# Side-chain replacements in a minibinder against an Actinomycetes polyketide cyclase

The target was the polyketide cyclase / dehydrase and lipid transport protein from Actinomycetes.

Target sequence: MSELVASVEVAAPVGTTWLALTDWERQREWIPATTVRVASGNGRSVGSRLEAFTGVGGIGVTDTMEIVNWEPPVRCTVRHLGLLVRGTGTFHVQTKGPQRSVFVWAEEFTPPFGPVGKVGWMLARPAFTLALRRSLRAFARFAENYTVG

Starting binder sequence: LLPPYEEVSDEAYAEFIESLAKASDAAVFDPDDDIYVFPMSLSTYERQLRRFRERYERALREKEEEERRRA

A model of the two together, with the target as the first chain:
């Protein structure tokens, strides 16, 4: 089981950051090479499914996620249903003050392919961490400029 | 003055981040962007956050009592 918790400070209220986070179709604006769509349901309730595609030129990987906890404006938990990623992802939005919040992204997953996948993950983790930091920085800017309505 | 949700100074938050770094045995630490990544479970994170909140709230109450005694 591989586990990580990442956080970024956002100069926006909790409500704004939550709306930015859960605007799934605009997630491509802050996650490199990734698009997200609502695959079934309304995308804002337990049982809804989201589909994330990461790749270039139509070549890539797809991760299907099911929302298993929906607690606006603070928490959303998804279960990864794909072949490559198994586990849960949790998104928290926490207050740091009236105009300040923290976005917390926690992942708990099993690398694919047993021991081979564990070694692969160990080697890929520095690059993944760098990409994650860039995405979180972009999220903070996206959320800070997010316009509601 | 503020709503009942927690207000956290930058210095107090930095202490919290340092406690997470110690708990994870991995120092992934980049204060320039206020972005942190730790190889830990969510439950470990939440336990550390709860401990931090308890200490911070206690310290804040003690500071307020001291200021009242000096006024």
């Amino acid at each position: 089981m591989s586990e990580l918790v990442a956080s970024v400070e956002v100069a926006a209220p909790v409500g704004t950051t939550w709306l930015a986070l859960t605007d799934w179709e605009r997630q491509r604006e802050w996650i490199p090479a990734t698009t997200v769509r609502v695959a079934s349901g309304n995308g804002r309730s337990v049982g809804s499914r989201l589909e994330a595609f990461t790749g270039v030129g139509g070549i890539g990987v797809t991760d299907t996620m099911e929302i298993v906890n929906w607690e606006p404006p603070v928490r959303c938990t998804v279960r990864h249903l794909g072949l490559l990623v198994r586990g849960t992802g949790t998104f928290h939005v926490q207050t740091k003050g009236p105009q300040r919040s923290v976005f917390v992204w926690a992942e708990e997953f099993t690398p694919p392919f047993g021991p081979v996948g564990k070694v692969g993950w160990m080697l890929a983790r520095p690059a993944f961490t760098l990409a994650l930091r860039r995405s979180l920085r972009a999220f903070a800017r996206f959320a800070e400029n997010y316009t509601v309505g | 003055l503020l709503p009942p949700y927690e207000e956290v100074s930058d210095e107090a938050y930095a202490e919290f981040i340092e406690s997470l770094a110690k708990a994870s045995d991995a120092a992934v630490f980049d204060p320039d962007d206020d972005i942190y990544v730790f190889p830990m479970s969510l439950s470990t994170y939440e336990r550390q956050l709860r401990r931090f909140r308890e200490r911070y709230e206690r310290a804040l109450r003690e500071k307020e009592e001291e200021e009242r005694r000096r006024a």

All structures and effects on binding were predicted computationally, and none was measured.

## The paired strand and flanking helices

The first binder mutant, V28H+Y36A+M40E, was predicted to impair binding severely. In the starting design, binder Y36 and M40 made backbone hydrogen bonds with target S7 and L4, and M40 also rested against target V5. Binder V28 only grazed target T129 and R133. The mutant could not be placed reliably. A charge beside the nonpolar target V5 may have been costly, but the three effects were inseparable.

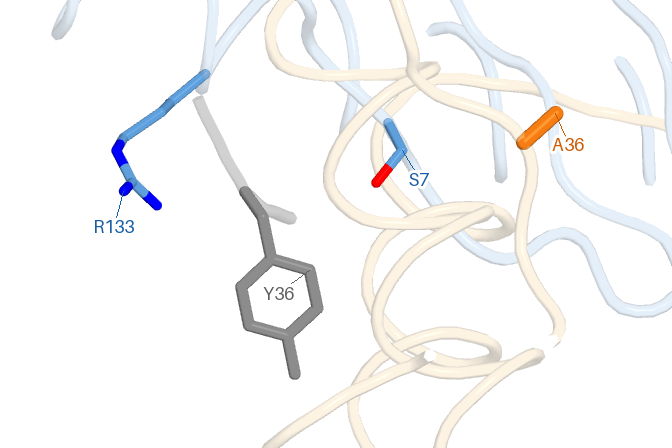
Y36A on the earlier pose near target S7 and R133, with the old side chain gray, the new one orange and target residues blue. These views use one predicted model apiece and draw its polar contacts as dashes; only those that persist from model to model count as bonds in the text.

Y13H+F38I ranked lower than the starting sequence, which remained the working design. Binder Y13, in the first helix, had lain against target E9, K96 and V102, whereas the smaller histidine scarcely reached K96. Binder I38 kept the backbone bond to target V5. The binder's N-terminal loop gained contacts, but its M40 lost target V5, and its Y45 lost target V104 and a hydrogen bond to target Q94, suggesting a looser fit beyond the replaced sites.

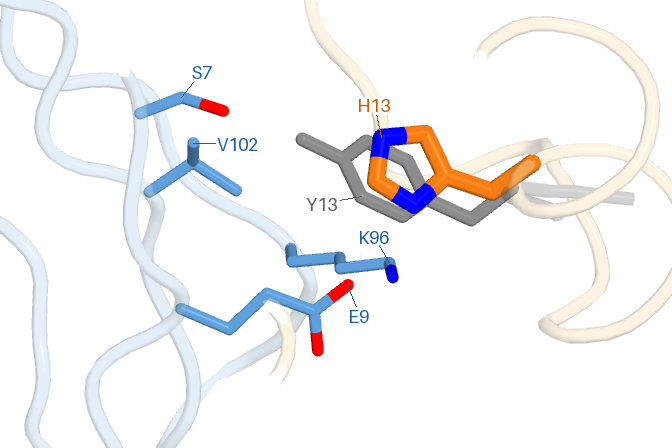
Y13H with target S7, E9, K96 and V102.

Predicted affinity fell sharply with V37N+F38N. On the binder's second strand, V37 had contacted target A6, T129 and L132, while F38 paired with the backbone of target V5. No dependable pose emerged. Asparagine is polar and a poor strand former, so two in succession probably undermined both packing and pairing.

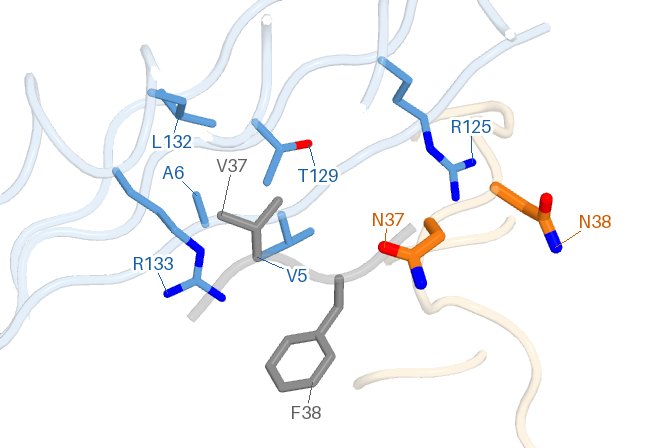
V37N+F38N on the earlier pose, with target V5, A6, R125, T129, L132 and R133.

E6A+Y45L+E46R was expected to hurt binding greatly. Binder Y45, in the second helix, had covered target V5 and V104 and hydrogen-bonded to target Q94, while binder E6 and E46 were peripheral. The new contacts were uncertain, but leucine lacks tyrosine's reach and hydroxyl, and an arginine at position 46 might have been repelled by target R75.

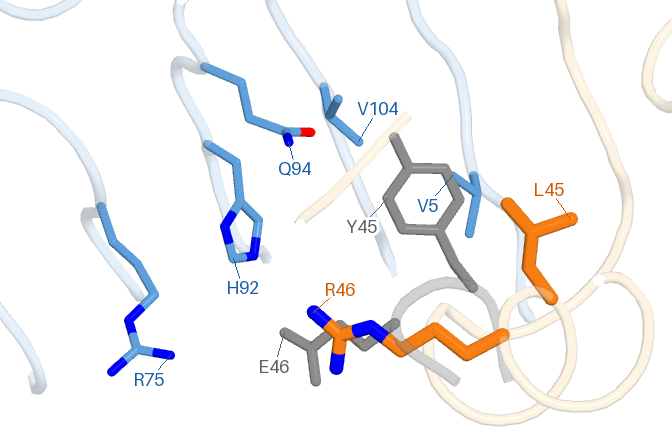
Y45L+E46R with target V5, R75, H92, Q94 and V104.

Y13N+I35D ranked far below the working design. Binder I35 had nestled among target V8, R133, L136 and R137, and binder Y13 against target E9, K96 and V102. The mutant had no trustworthy placement. Despite the nearby arginines, aspartate was probably a poor match for a site lined by valine and leucine, although losing the tyrosine ring may also have contributed.

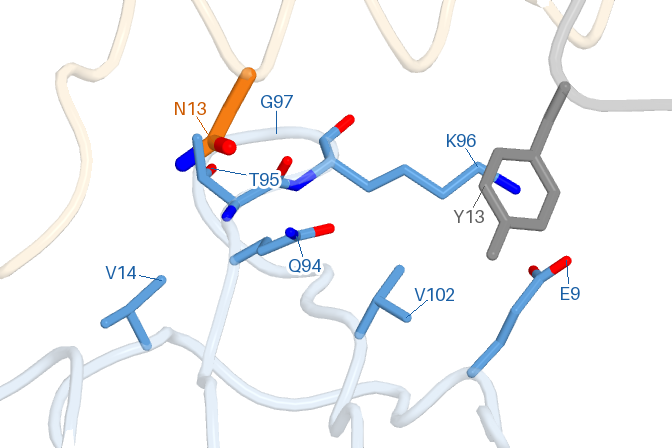
Y13N on the earlier pose, with target E9, V14, Q94, T95, K96, G97 and V102.

L2M+E6A+F38V was predicted to be damaging. Neither M2 nor A6 of the binder engaged the target steadily, while V38 kept its backbone bond to target V5 and added packing there. Elsewhere, binder Y5 and Y13 gained contacts, but M40 withdrew from target V5 and Y45 lost its hydrogen bond to target Q94. Those losses may have outweighed the gains.

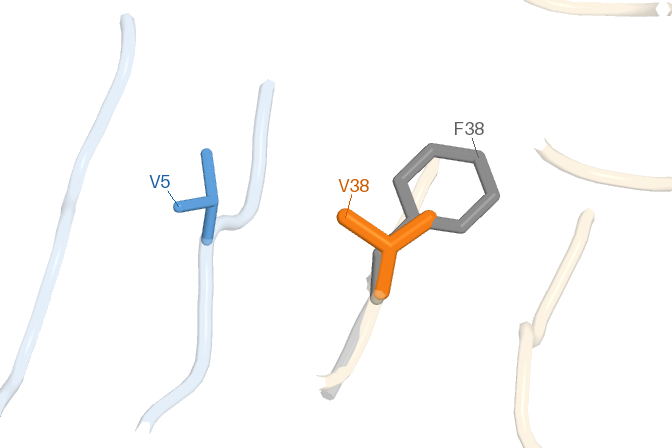
F38V beside target V5.

E6Q+Y36K+L49F was predicted to be tolerated, with no clear gain, and was not kept. Binder K36 preserved the backbone bond to target S7, suggesting that this pairing did not require an aromatic side chain. Binder Q6 stayed marginal, and F49 settled against target Q94. Binder D33 and D34 gained salt bridges to target R133 and R137, respectively, but D34 lost its backbone bond to target E9.

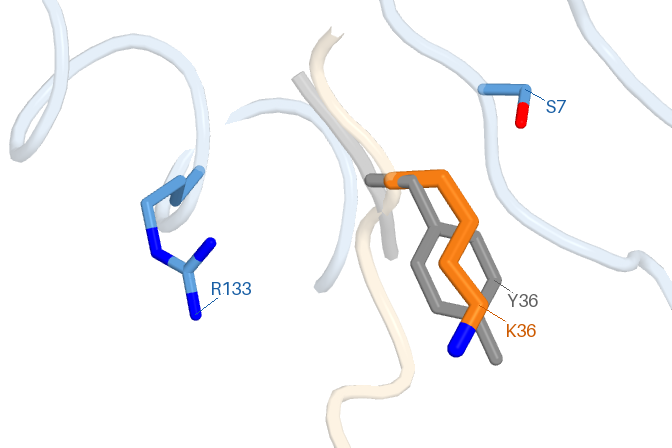
Y36K with target S7 and R133.

With Y13A+V28Q+V37M, predicted affinity fell. Binder A13 retained only target K96, Q28 made no lasting contact, and M37 exchanged target T129 for R133 while keeping A6 and L132. The binder shifted, and its D10 lost salt bridges to target K96 and R100. Removing a ring at one site while lengthening a side chain at another may have unsettled the fit.

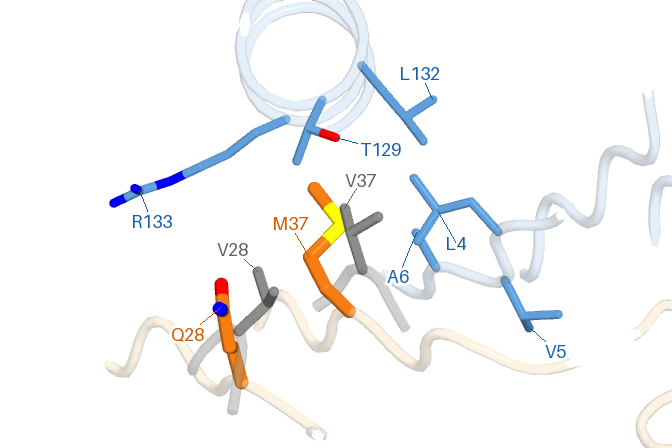
V28Q+V37M with target L4, V5, A6, T129, L132 and R133.

## The strand ends and second helix

D34G+L42I was predicted to improve binding and became the working design. Binder D34 had placed its negative charge close to target E9. Glycine kept the backbone bond to that residue and presumably relieved the repulsion. Binder I42 contacted target T90 and A106, as leucine had, and added a hydrogen bond from its backbone to target E108. Binder L49 also gained packing on target Q94, while D33 lost packing on target R137. Either replacement could have supplied the benefit.

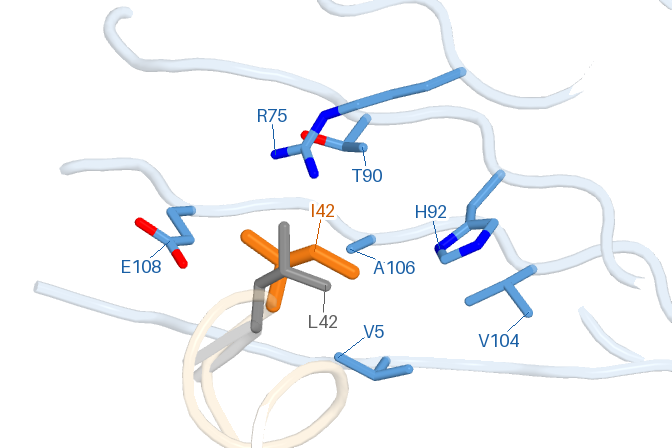
L42I with target V5, R75, T90, H92, V104, A106 and E108.

On this background, D33N+I42K+E46M was predicted to be highly damaging. Binder D33 had formed salt bridges with target R133 and R137, and binder E46 with target R75. Although the mutant's position could not be established, it lacked both acids and carried lysine where isoleucine had met target T90 and A106. Poorer charge pairing and poorer nonpolar packing were both plausible causes.

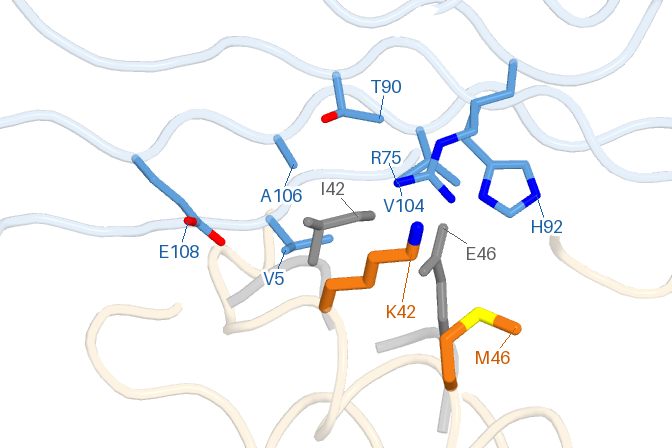
I42K+E46M on the earlier pose, with target V5, R75, T90, H92, V104, A106 and E108.

Predicted affinity rose with E7P+V37I+L49Y, and all three replacements were carried forward. Binder position 7 traded a salt bridge with target R100 for proline packing against target G97. Binder V37 had contacted only target A6 in the working design, and the larger isoleucine also reached L132. Binder Y49 maintained packing on target Q94, now joined by Y45. Isoleucine may have filled its space better while preserving the β-branching that suits a strand, though its contribution was not isolated.

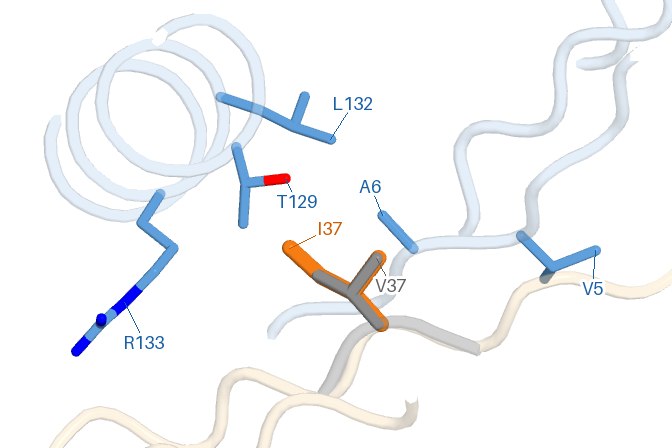
V37I with target V5, A6, T129, L132 and R133.

## The central strand and adjoining loops

L2Y+I35G+F38S ranked much lower. Binder L2 had made no stable contact, whereas I35 had packed among target V8, R133, L136 and R137, and F38 had paired with target V5. No convincing complex was obtained. Glycine removed the side chain at position 35 and, together with serine, probably made the strand more flexible.

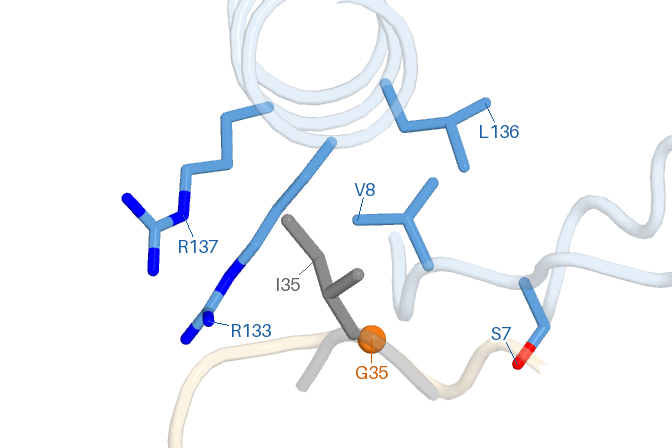
I35G with target S7, V8, R133, L136 and R137.

Y5L+P7N+F38R was expected to hurt binding. Binder position 5 still only brushed target T95, N7 lost the contact with target G97, and R38 retained the backbone bond to target V5. Binder I37 touched more of the target helix, but Y45 stopped packing on target Q94. Losing proline's rigidity or phenylalanine's ring could have accounted for the decline.

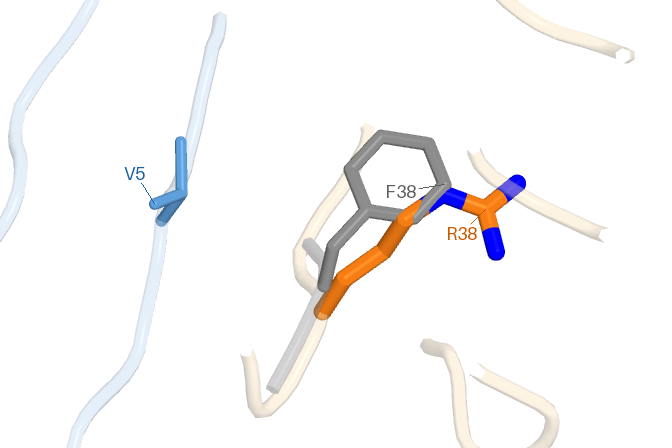
F38R beside target V5.

L1G+D32E+D33E was predicted to be advantageous and became the working design. Binder G1 gave up leucine's contact with target P73, position 32 remained unengaged, and E33 kept the packing and salt bridge with target R137. Binder I37 gained target L136, while D30 lost a salt bridge to target R137. These contacts did not clearly explain the improvement.

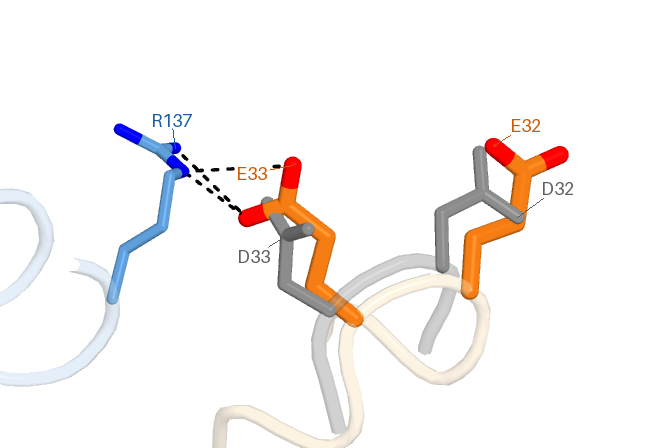
D32E+D33E with target R137.

## The first helix and interface rim

V8L+Y13H+R70A was predicted to impair binding. Binder V8 had shared a backbone hydrogen bond with target K96, but leucine merely skimmed T95 and K96. Binder H13 kept the tyrosine's packing partners and hydrogen-bonded to target E9, while position 70 had no steady contact before or after. The missing loop bond, along with lost packing between binder Y45 and target Q94, offered a possible explanation.

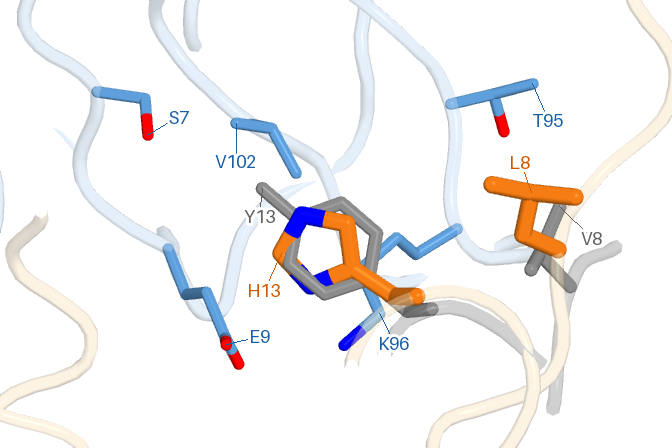
V8L+Y13H with target S7, E9, T95, K96 and V102.

Y13H+D25K+P39D left predicted affinity essentially unchanged and was not adopted. Binder H13 lost target V102 but hydrogen-bonded to target E9, and K25 stayed clear of the interface. Binder D39 formed a salt bridge with target R125, which proline had hardly touched. Gains and losses may have balanced.

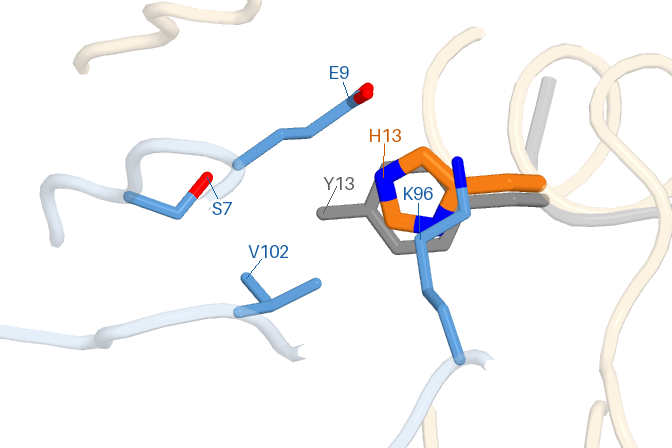
Y13H among target S7, E9, K96 and V102.

Y13H+P39D ranked about level with the working design, which was retained. Binder H13 lay against target E9 and K96 without the hydrogen bond, and D39 again paired with target R125. Comparison with the preceding mutant suggested that D25K mattered little. Whether the salt bridge offset a cost of histidine, or both replacements were neutral, remained unresolved.

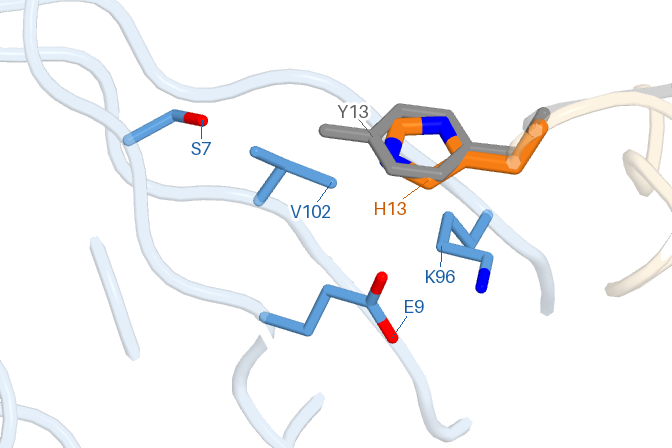
Y13H and the neighboring target S7, E9, K96 and V102.

Predicted affinity fell steeply with Y13H+V28E+T44E. Binder H13 kept only target K96, E28 lost the packing that valine had made on target R133, and position 44 still had no consistent partner. Binder V8 also lost its backbone bond to target K96, I35 lost target R133, and I37 lost target L136. Glutamate formed no salt bridge with the nearby arginine, and the scattered losses suggested a general loosening.

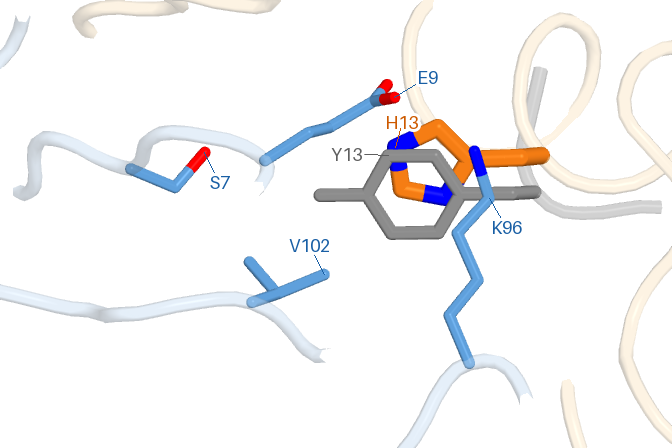
Y13H alongside target S7, E9, K96 and V102.

## The interface as a whole

The best design combined L1G+E7P+D32E+D33E+D34G+V37I+L42I+L49Y. It ranked far higher than the start, and its interface was predicted with confidence.

Final binder sequence: GLPPYEPVSDEAYAEFIESLAKASDAAVFDPEEGIYIFPMSISTYERQYRRFRERYERALREKEEEERRRA

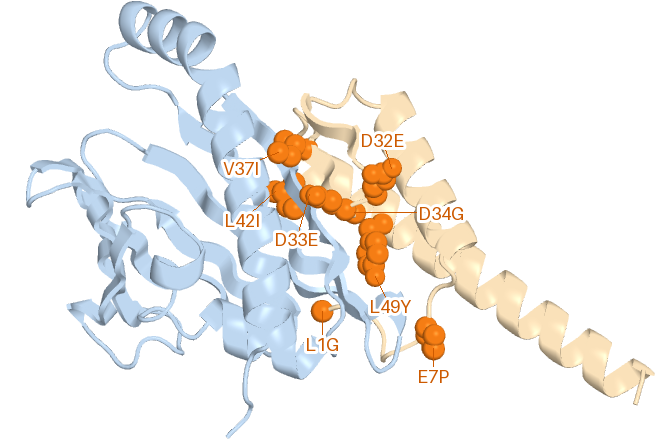
The final complex, with the target pale blue, the binder pale orange and side chains that differ from the start as orange spheres.

The predictions favored a binder whose backbone at positions 34, 36, 38 and 40 paired with target E9, S7, V5 and L4. Between these bonds, branched hydrophobic side chains at binder I35 and I37 met target A6, V8, L132 and L136. The second helix supplied nonpolar I42 against target T90 and A106, and aromatic Y45 and Y49 around target Q94. Binder P7, V8 and Y13 engaged the region around target K96, and binder V28 packed on target R133. Acidic binder residues 10, 30, 33 and 46 complemented target K96 and R100, R133, R137 and R75, respectively, while the favored design had no acid at position 34 beside target E9.

The predictions disfavored mutants with aspartate or glycine at binder position 35, asparagine or methionine at 37, a charge at 28, 40 or 42, or leucine at 45. Every mutant lacking F38 also ranked lower, even when the backbone pairing survived. Lysine at 36 was tolerated, whereas histidine at 13 was tolerated only in mutants that also carried P39D. Because replacements came in groups, these preferences were inferences about combinations rather than established effects of single residues.